# Reading a nanobody interface on a DUF4298 protein, swap by swap

A glutamate juts from a helix of the target, a bacterial DUF4298 domain-containing protein, offering a charged tip for hydrogen bonds and a short carbon stem for packing. Around it lies a mostly helical site that mixes acidic, basic and hydrophobic side chains.

Target sequence: MALLEKVRRLERYVQLTDGQVDDVLESTLDKMLERERQRLLRQQARLEAQIADFEARYGWNSEEFYHRFERGELGDDTDFVEWSATIEMLRDLQRTIDLLGGESTE

Starting nanobody: EVQLVESGGGLVQAGGSLRLFCAASGFTVSSYYMAWLRQAPGKRREWVALIYISGITNYAKSVKDRFTISRDNAKNTVSLQMNSLKPEDTAIYFCAKKKYGVGDEIDSWGQGTQVTVSS

Backbone model:
């Protein structure tokens, strides 16, 4: 809540200046967004490694595992619950990374 | 716009090798999960190989140790090296871009390239 309020105050300020803010402010915001993007990319790499570990242990690819688990065909072993949750976290993380960085303007 | 163009298919004898290429435009291949799929006549499309954003790879059991997926970020391409080919590898091969991670739907795929393995 407090963080969102700060962001909303900054948004209103930028709107009042018609987007003509000080260069230091703009550079600081760019750096903050990039730092957060890099943090999320490191987290993504860690989760992908966890997925690869499950795949190696069970000999299944995650696409096959996820479809079968979601249909209730595999039961709810602790490893399978964790594997499924990791897949879902990766999916959500990718969406968040896209929102922060967006696609290139190419 | 997003485009994927597969190439490198052809006719090869059993036991031979072939390398497929996928040229991508409109997005950066290293930013997405990229995959190869195949469809044999009268069969459903099946997953063949996947490369994660971090570069980790995964393969269908039927092709493991024979096929290698890789990407070239400088050329914005994905490749599939296919060794020790068997007649059951005969199919149209598609390059695919996944929308969001493992378990999500395929976002885009190309026209496909035919691979035919003769006995």
């Amino acid at each position: 809540m407090a963080l969102l309020e700060k962001v909303r105050r900054l948004e209103r300020y930028v709107q009042l200046t018609d987007g003509q803010v000080d260069d230091v402010l703009e550079s600081t915001l760019d750096k903050m967004l990039e730092r957060e993007r890099q943090r999320l990319l490191r987290q993504q790499a860690r989760l992908e490694a966890q997925i690869a570990d499950f795949e190696a242990r069970y000999g299944w690819n995650s696409e096959e595992f996820y479809h079968r688990f979601e249909r209730g065909e595999l039961g709810d072993d602790t490893d399978f619950v964790e594997w499924s949750a990791t897949i879902e976290m990766l999916r959500d993380l990718q969406r968040t990374i896209d929102l922060l960085g967006g696609e290139s303007t190419e | 716009e997003v485009q994927l163009v597969e190439s490198g298919g052809g006719l090869v004898q059993a036991g031979g090798s072939l390398r497929l290429f996928c040229a991508a435009s409109g997005f950066t291949v290293s930013s997405y999960y990229m995959a190869w799929l195949r469809q044999a006549p009268g069969k459903r499309r099946e997953w063949v190989a996947l490369i994660y954003i971090s570069g980790i790879t995964n393969y269908a059991k039927s092709v493991k140790d024979r096929f290698t997926i890789s990407r070239d970020n400088a050329k914005n391409t994905v490749s599939l090296q296919m060794n020790s080919l068997k007649p059951e590898d005969t199919a149209i091969y598609f390059c695919a871009k996944k929308k969001y991670g493992v378990g999500d739907e395929i976002d885009s795929w190309g026209q496909g390239t035919q691979v035919t393995v003769s006995s």

Numbering runs sequentially along each chain and follows no antibody scheme. Every structure and outcome here is computed, and none is measured.

That glutamate is the target's E48. At the start, the binder meets it with Y33 from the CDR1 loop and Y52, S54 and I56 from CDR2, while CDR3 reaches target residues including E63, I87 and R95. Each round alters the best design so far and is compared with it.

## Round 1: Y52I/N58K

Does Y52I/N58K reduce the binder's affinity for the target?

Result: Yes, predicted affinity falls. Before these CDR2 swaps, binder Y52 rests against target E48 and I51, and both it and binder N58 hydrogen-bond to target E55. Isoleucine cannot make such a bond, but the variant has no reliable modelled position, and neither swap can be blamed alone. The starting design stays.

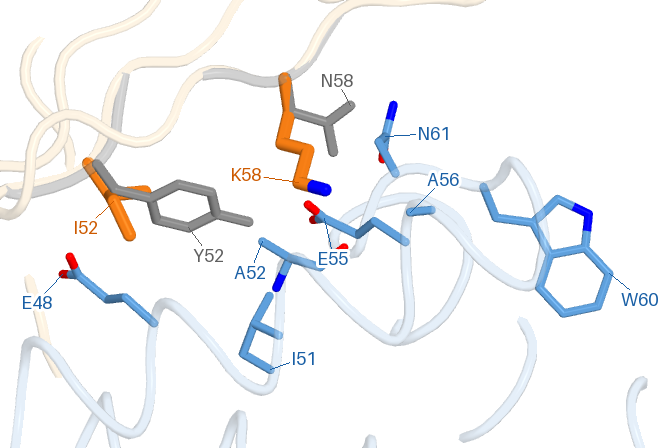
Y52I/N58K laid onto the earlier design's pose near target E48, I51 and E55, with old side chains gray, new ones orange and target residues blue. These views use one predicted model apiece and draw its polar contacts as dashes; a bond that most other predictions lack is treated as absent in the text.

## Round 2: Y52L

Would Y52L be a step backward for this binder?

Result: Yes, modelled binding worsens, and the swap is set aside. Leucine is hydrophobic but lacks tyrosine's ring and hydroxyl. Its placement is uncertain, though it probably cannot both cover target E48 and engage E55.

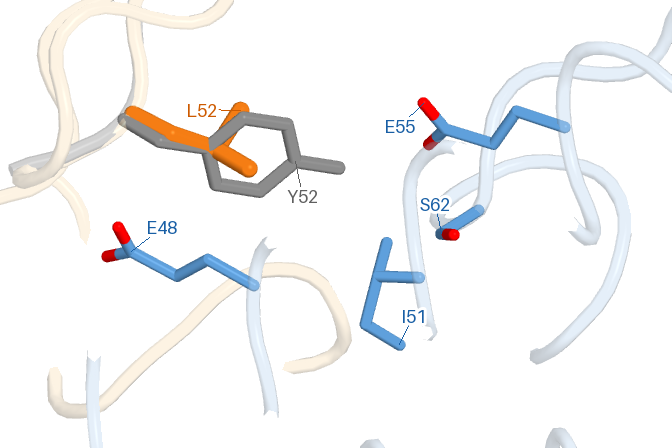
Y52L beside target E48, I51 and E55.

## Round 3: K98H/V102W

How does K98H/V102W stack up against the best design so far?

Result: Behind it in predicted binding, so neither swap stays. In the binder's CDR3, K98 forms a salt bridge with target E63, and V102 nestles against target S62 and I87. Mostly neutral histidine may weaken the bridge, or tryptophan may be too bulky, but there is no trustworthy structure of the pair to tell us.

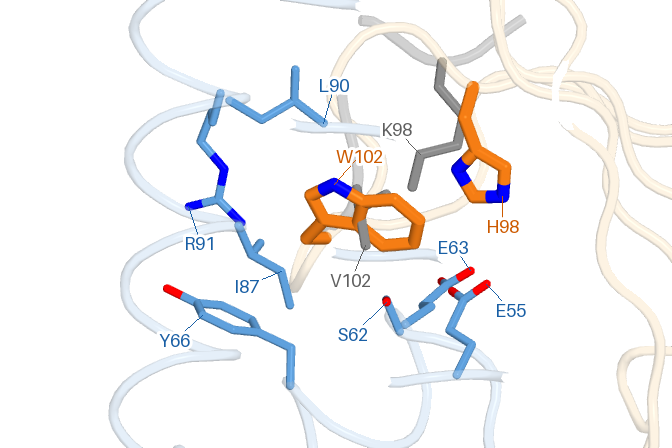
K98H/V102W among target S62, E63, Y66 and I87.

## Round 4: Y52N/Y100H

Does Y52N/Y100H cost us anything in binding?

Result: Yes, computed binding declines, and both tyrosines stay. Asparagine may be too short to reach target E55 as binder Y52 does, while histidine shrinks the CDR3 ring lying against target R95. The new contacts are too uncertain to separate these possibilities.

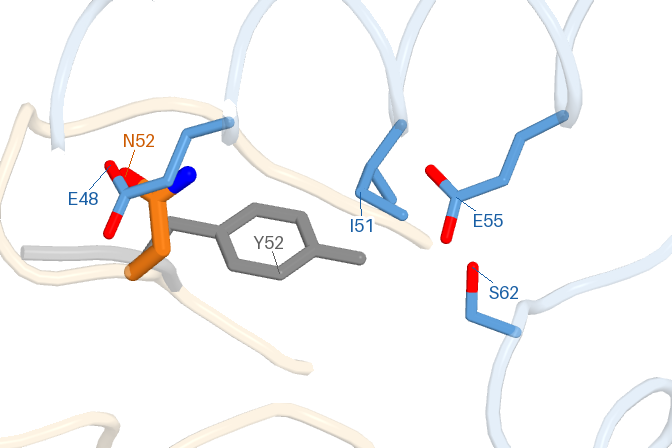
Y52N laid onto the earlier design's pose, near target E48, I51 and E55.

## Round 5: S31G/G101N

After S31G/G101N, does the binder hold the target more or less avidly?

Result: More avidly, the prediction suggests, and both swaps carry forward. Binder position 31, in CDR1, makes no lasting contact before or after. In CDR3, N101 now grazes a patch including target I51, S62 and L90, where glycine had no steady partner.

Nearby, binder K99 gains a salt bridge to target D98 and binder V102 gains packing against target E63 and Y66, while binder D104 loses its hold on target R91. The loop may be settling more favorably, though the credit belongs to the pair.

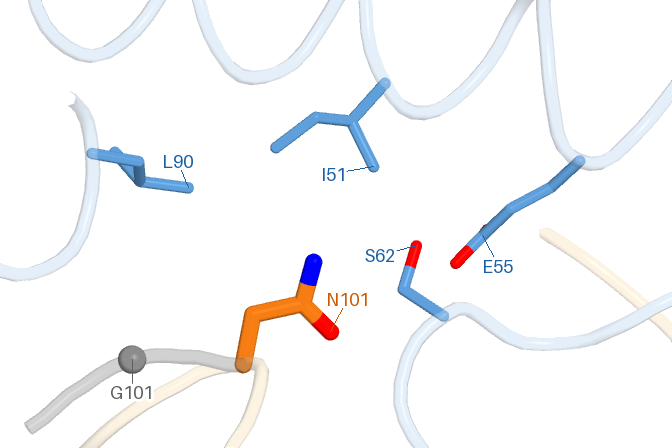
G101N facing target I51, E55, S62 and L90.

## Round 6: N58S

Would dropping N58S from the panel mean missing a better binder?

Result: Yes, it is predicted to bind better, so it stays. Serine keeps this CDR2 position's hydrogen bond to target E55 without pressing against it. Binder Y52 gains packing against target I51, while binder I53 and Y100 lose theirs against target Q44 and R95, respectively. A smaller residue may simply fit more comfortably here.

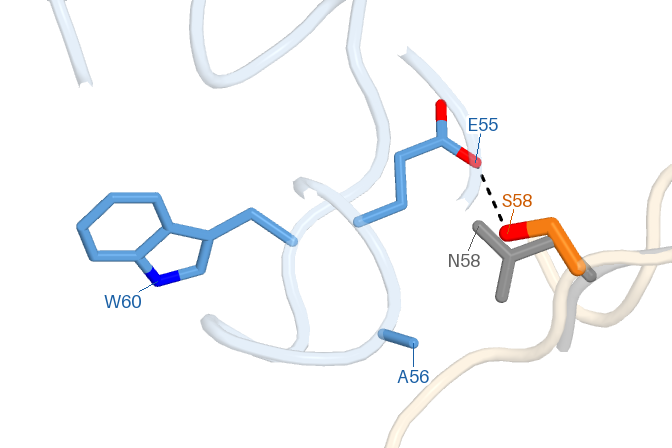
N58S near target E55, A56 and W60.

## Round 7: Y52R/I53V

Does Y52R/I53V lower affinity for the target?

Result: Yes, predicted affinity drops sharply, and the pair is discarded. Binder Y52 lies across target E48, I51 and A52 and bonds to E55, whereas its neighbor I53 only skims the surface. Arginine might seem suited to those glutamates, yet the variant cannot be placed reliably. Losing the ring is a plausible cause, though valine may contribute.

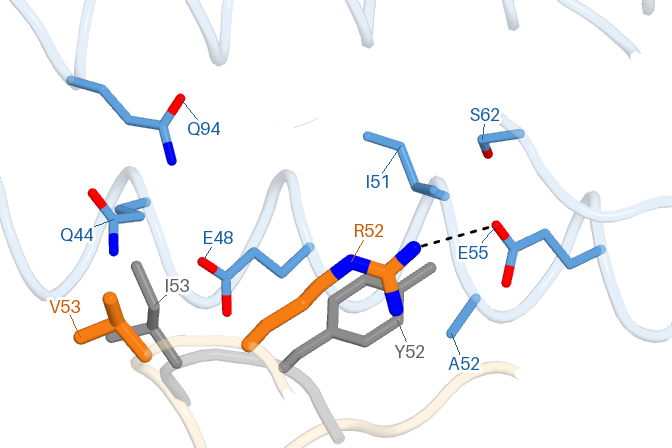
Y52R/I53V near target Q44, E48, I51 and E55.

## Round 8: K99R

Would K99R set this binder back?

Result: No, in predicted binding it is more like standing still, and K99 remains. Either side chain bridges from CDR3 to target D98, which suggests that charge matters more here than shape. Binder I53 and Y100 regain their packing against target Q44 and R95, with no evident benefit.

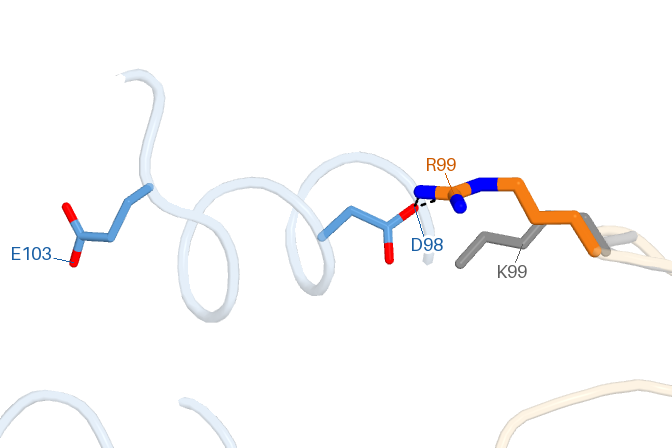
K99R with target D98 and E103.

## Round 9: Y33R

How does Y33R compare with the best design so far on binding?

Result: It falls behind in the prediction and is not kept. From CDR1, binder Y33 leans on target E48 and hydrogen-bonds to E48 and Q94. Arginine instead pairs with target E63, the binder shifts, and its K99 loses the bridge to target D98. The new contacts apparently fail to repay those given up.

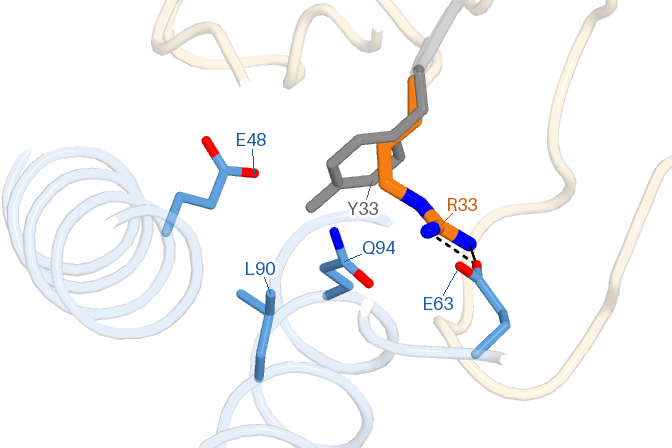
Y33R among target E48, E63 and Q94.

## Round 10: Y100T

Is there a binding cost to Y100T?

Result: Yes, some modelled binding is lost, so Y100 stays. This CDR3 ring lies against target R91 and Q94, while threonine only just reaches Q94. Long polar side chains offer packing surface along their stems, and threonine is probably too short to use it.

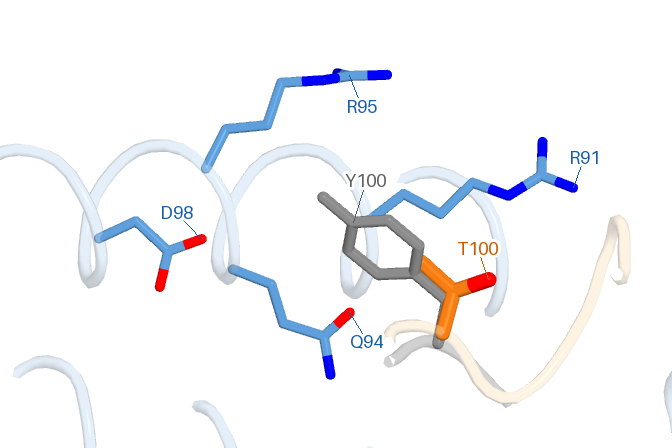
Y100T alongside target R91, Q94 and R95.

## Round 11: N101L

With N101L, does the binder grip the target more or less tightly?

Result: More tightly, by prediction, and the swap carries forward. Where asparagine only brushed the target, leucine packs against its I51, S62 and L90. A hydrophobic CDR3 side chain likely suits this largely greasy patch, enough to outweigh binder Y52 giving up its contact with target I51.

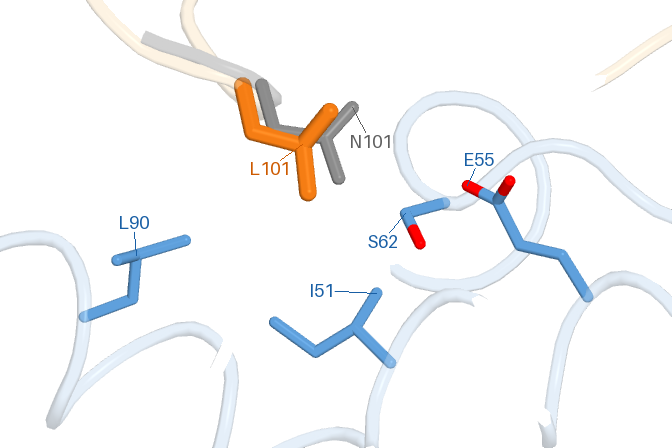
N101L facing target I51, S62 and L90.

## Round 12: Y52K/S54N

Would leaving out Y52K/S54N mean missing a better binder?

Result: No, drop it; predicted binding declines steeply. Binder S54 sits against target A45 and hydrogen-bonds to target E48 through both backbone and side chain, while binder Y52 covers the same glutamate. Changing both may undo CDR2's hold there, although no dependable structure shows how.

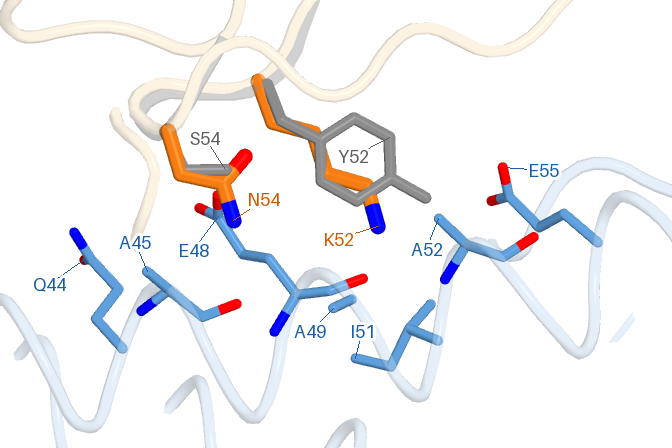
Y52K/S54N laid onto the earlier design's pose, near target A45, E48 and E55.

## Round 13: I53P/G103S

Does I53P/G103S weaken the binder's affinity?

Result: Yes, computed affinity decreases, and neither swap is kept. In CDR2, proline makes only glancing contact, as isoleucine did. In CDR3, the backbone hydrogen bonds from binder G103 to target E63 and from binder V102 to target R91 disappear. Glycine may allow a loop shape that serine resists, but proline's rigidity could also matter.

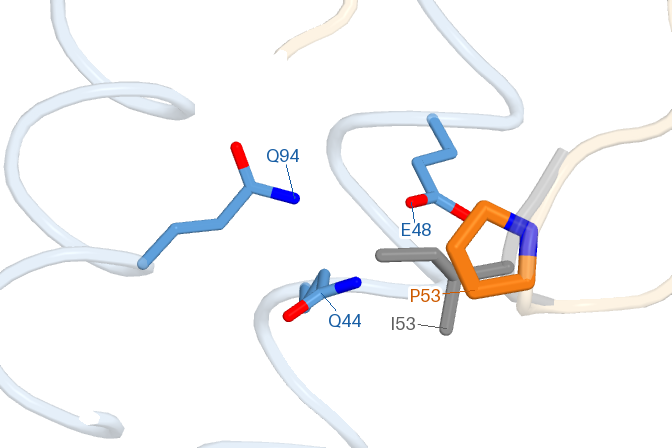
I53P near target Q44, E48 and Q94.

## Round 14: S58Y/L101F

Would S58Y/L101F be a step backward?

Result: Yes, a large one in predicted binding, so the pair is dropped. The binder's new tyrosine contacts target E55 and N61, and its phenylalanine meets the same residues as leucine. However, binder Y100 loses its packing against target R91, and binder V102 its backbone bond there. Added bulk at either position may push CDR3 out of place.

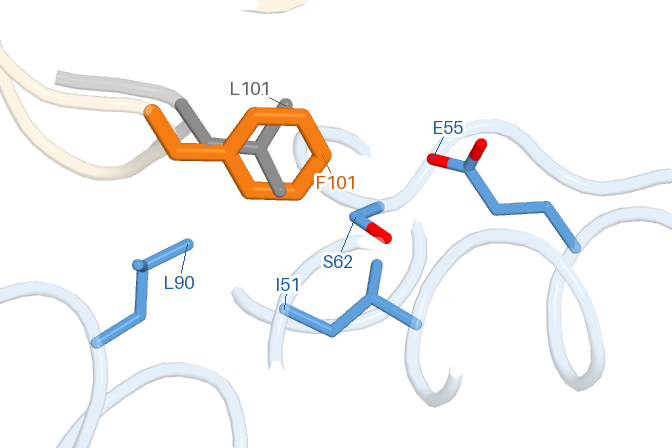
L101F facing target I51, S62 and L90.

## Round 15: Y52I

How does Y52I alone stack up against the best design so far?

Result: Far behind it in modelled binding, so Y52 stays. The variant finds no convincing position on the target. As with leucine in round 2, an aliphatic side chain seems unable to replace a ring that covers target E48 while its hydroxyl reaches E55.

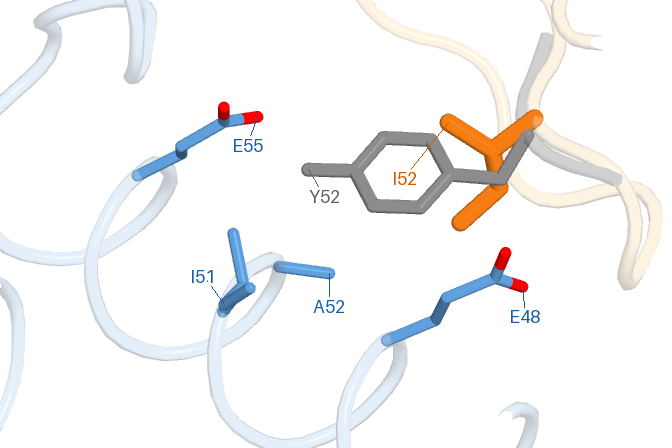
Y52I beside target E48, A52 and E55.

## Round 16: S58A

Does S58A cost us any binding?

Result: No, predicted binding holds, though without a gain S58 remains. Alanine gives up the hydrogen bond to target E55, while binder I56 picks up packing against target A52. Together with round 6, this suggests that small size matters more here than the bond.

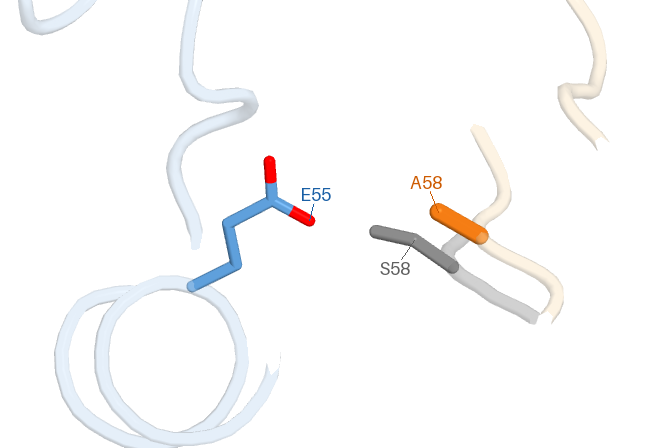
S58A next to target E55.

## What this target wants from a binder

The best design overall comes from round 11 and carries S31G/N58S/G101L relative to the start. Its predicted binding is far better than the starting design's, and its modelled interface is moderately confident.

Final sequence: EVQLVESGGGLVQAGGSLRLFCAASGFTVSGYYMAWLRQAPGKRREWVALIYISGITSYAKSVKDRFTISRDNAKNTVSLQMNSLKPEDTAIYFCAKKKYLVGDEIDSWGQGTQVTVSS

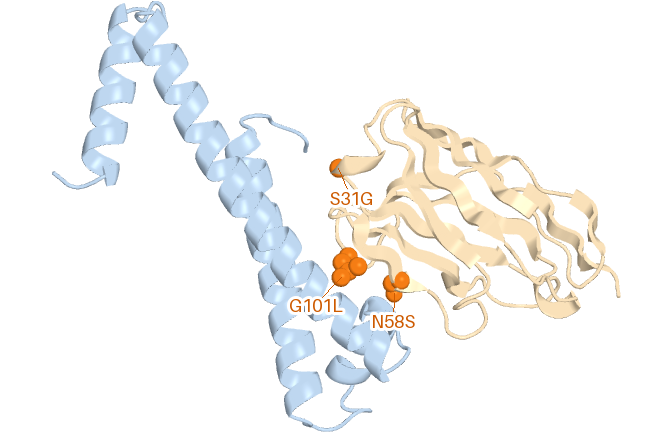
The whole final complex, with the target pale blue, the binder pale orange and side chains that differ from the start as orange spheres.

Around target E48 and E55, the predictions favor neutral side chains that both pack and hydrogen-bond: binder Y33, Y52 and S54, supported by hydrophobic I56. Binder position 58 does best with something small, such as serine or alanine.

In CDR3, they favor leucine at 101 against target I51 and L90, tyrosine at 100 along target R91 and Q94, and a positive charge at 99 facing target D98. Binder K98, V102 and G103 surround target E63 and look worth keeping, although each is changed only as part of a pair.

Above all, the predictions argue against replacing binder Y52, since every variant lacking it fares worse. They also discourage trading Y33 for arginine just because glutamates are near, shrinking the ring at 100, and placing bulky aromatics at 58 and 101 together.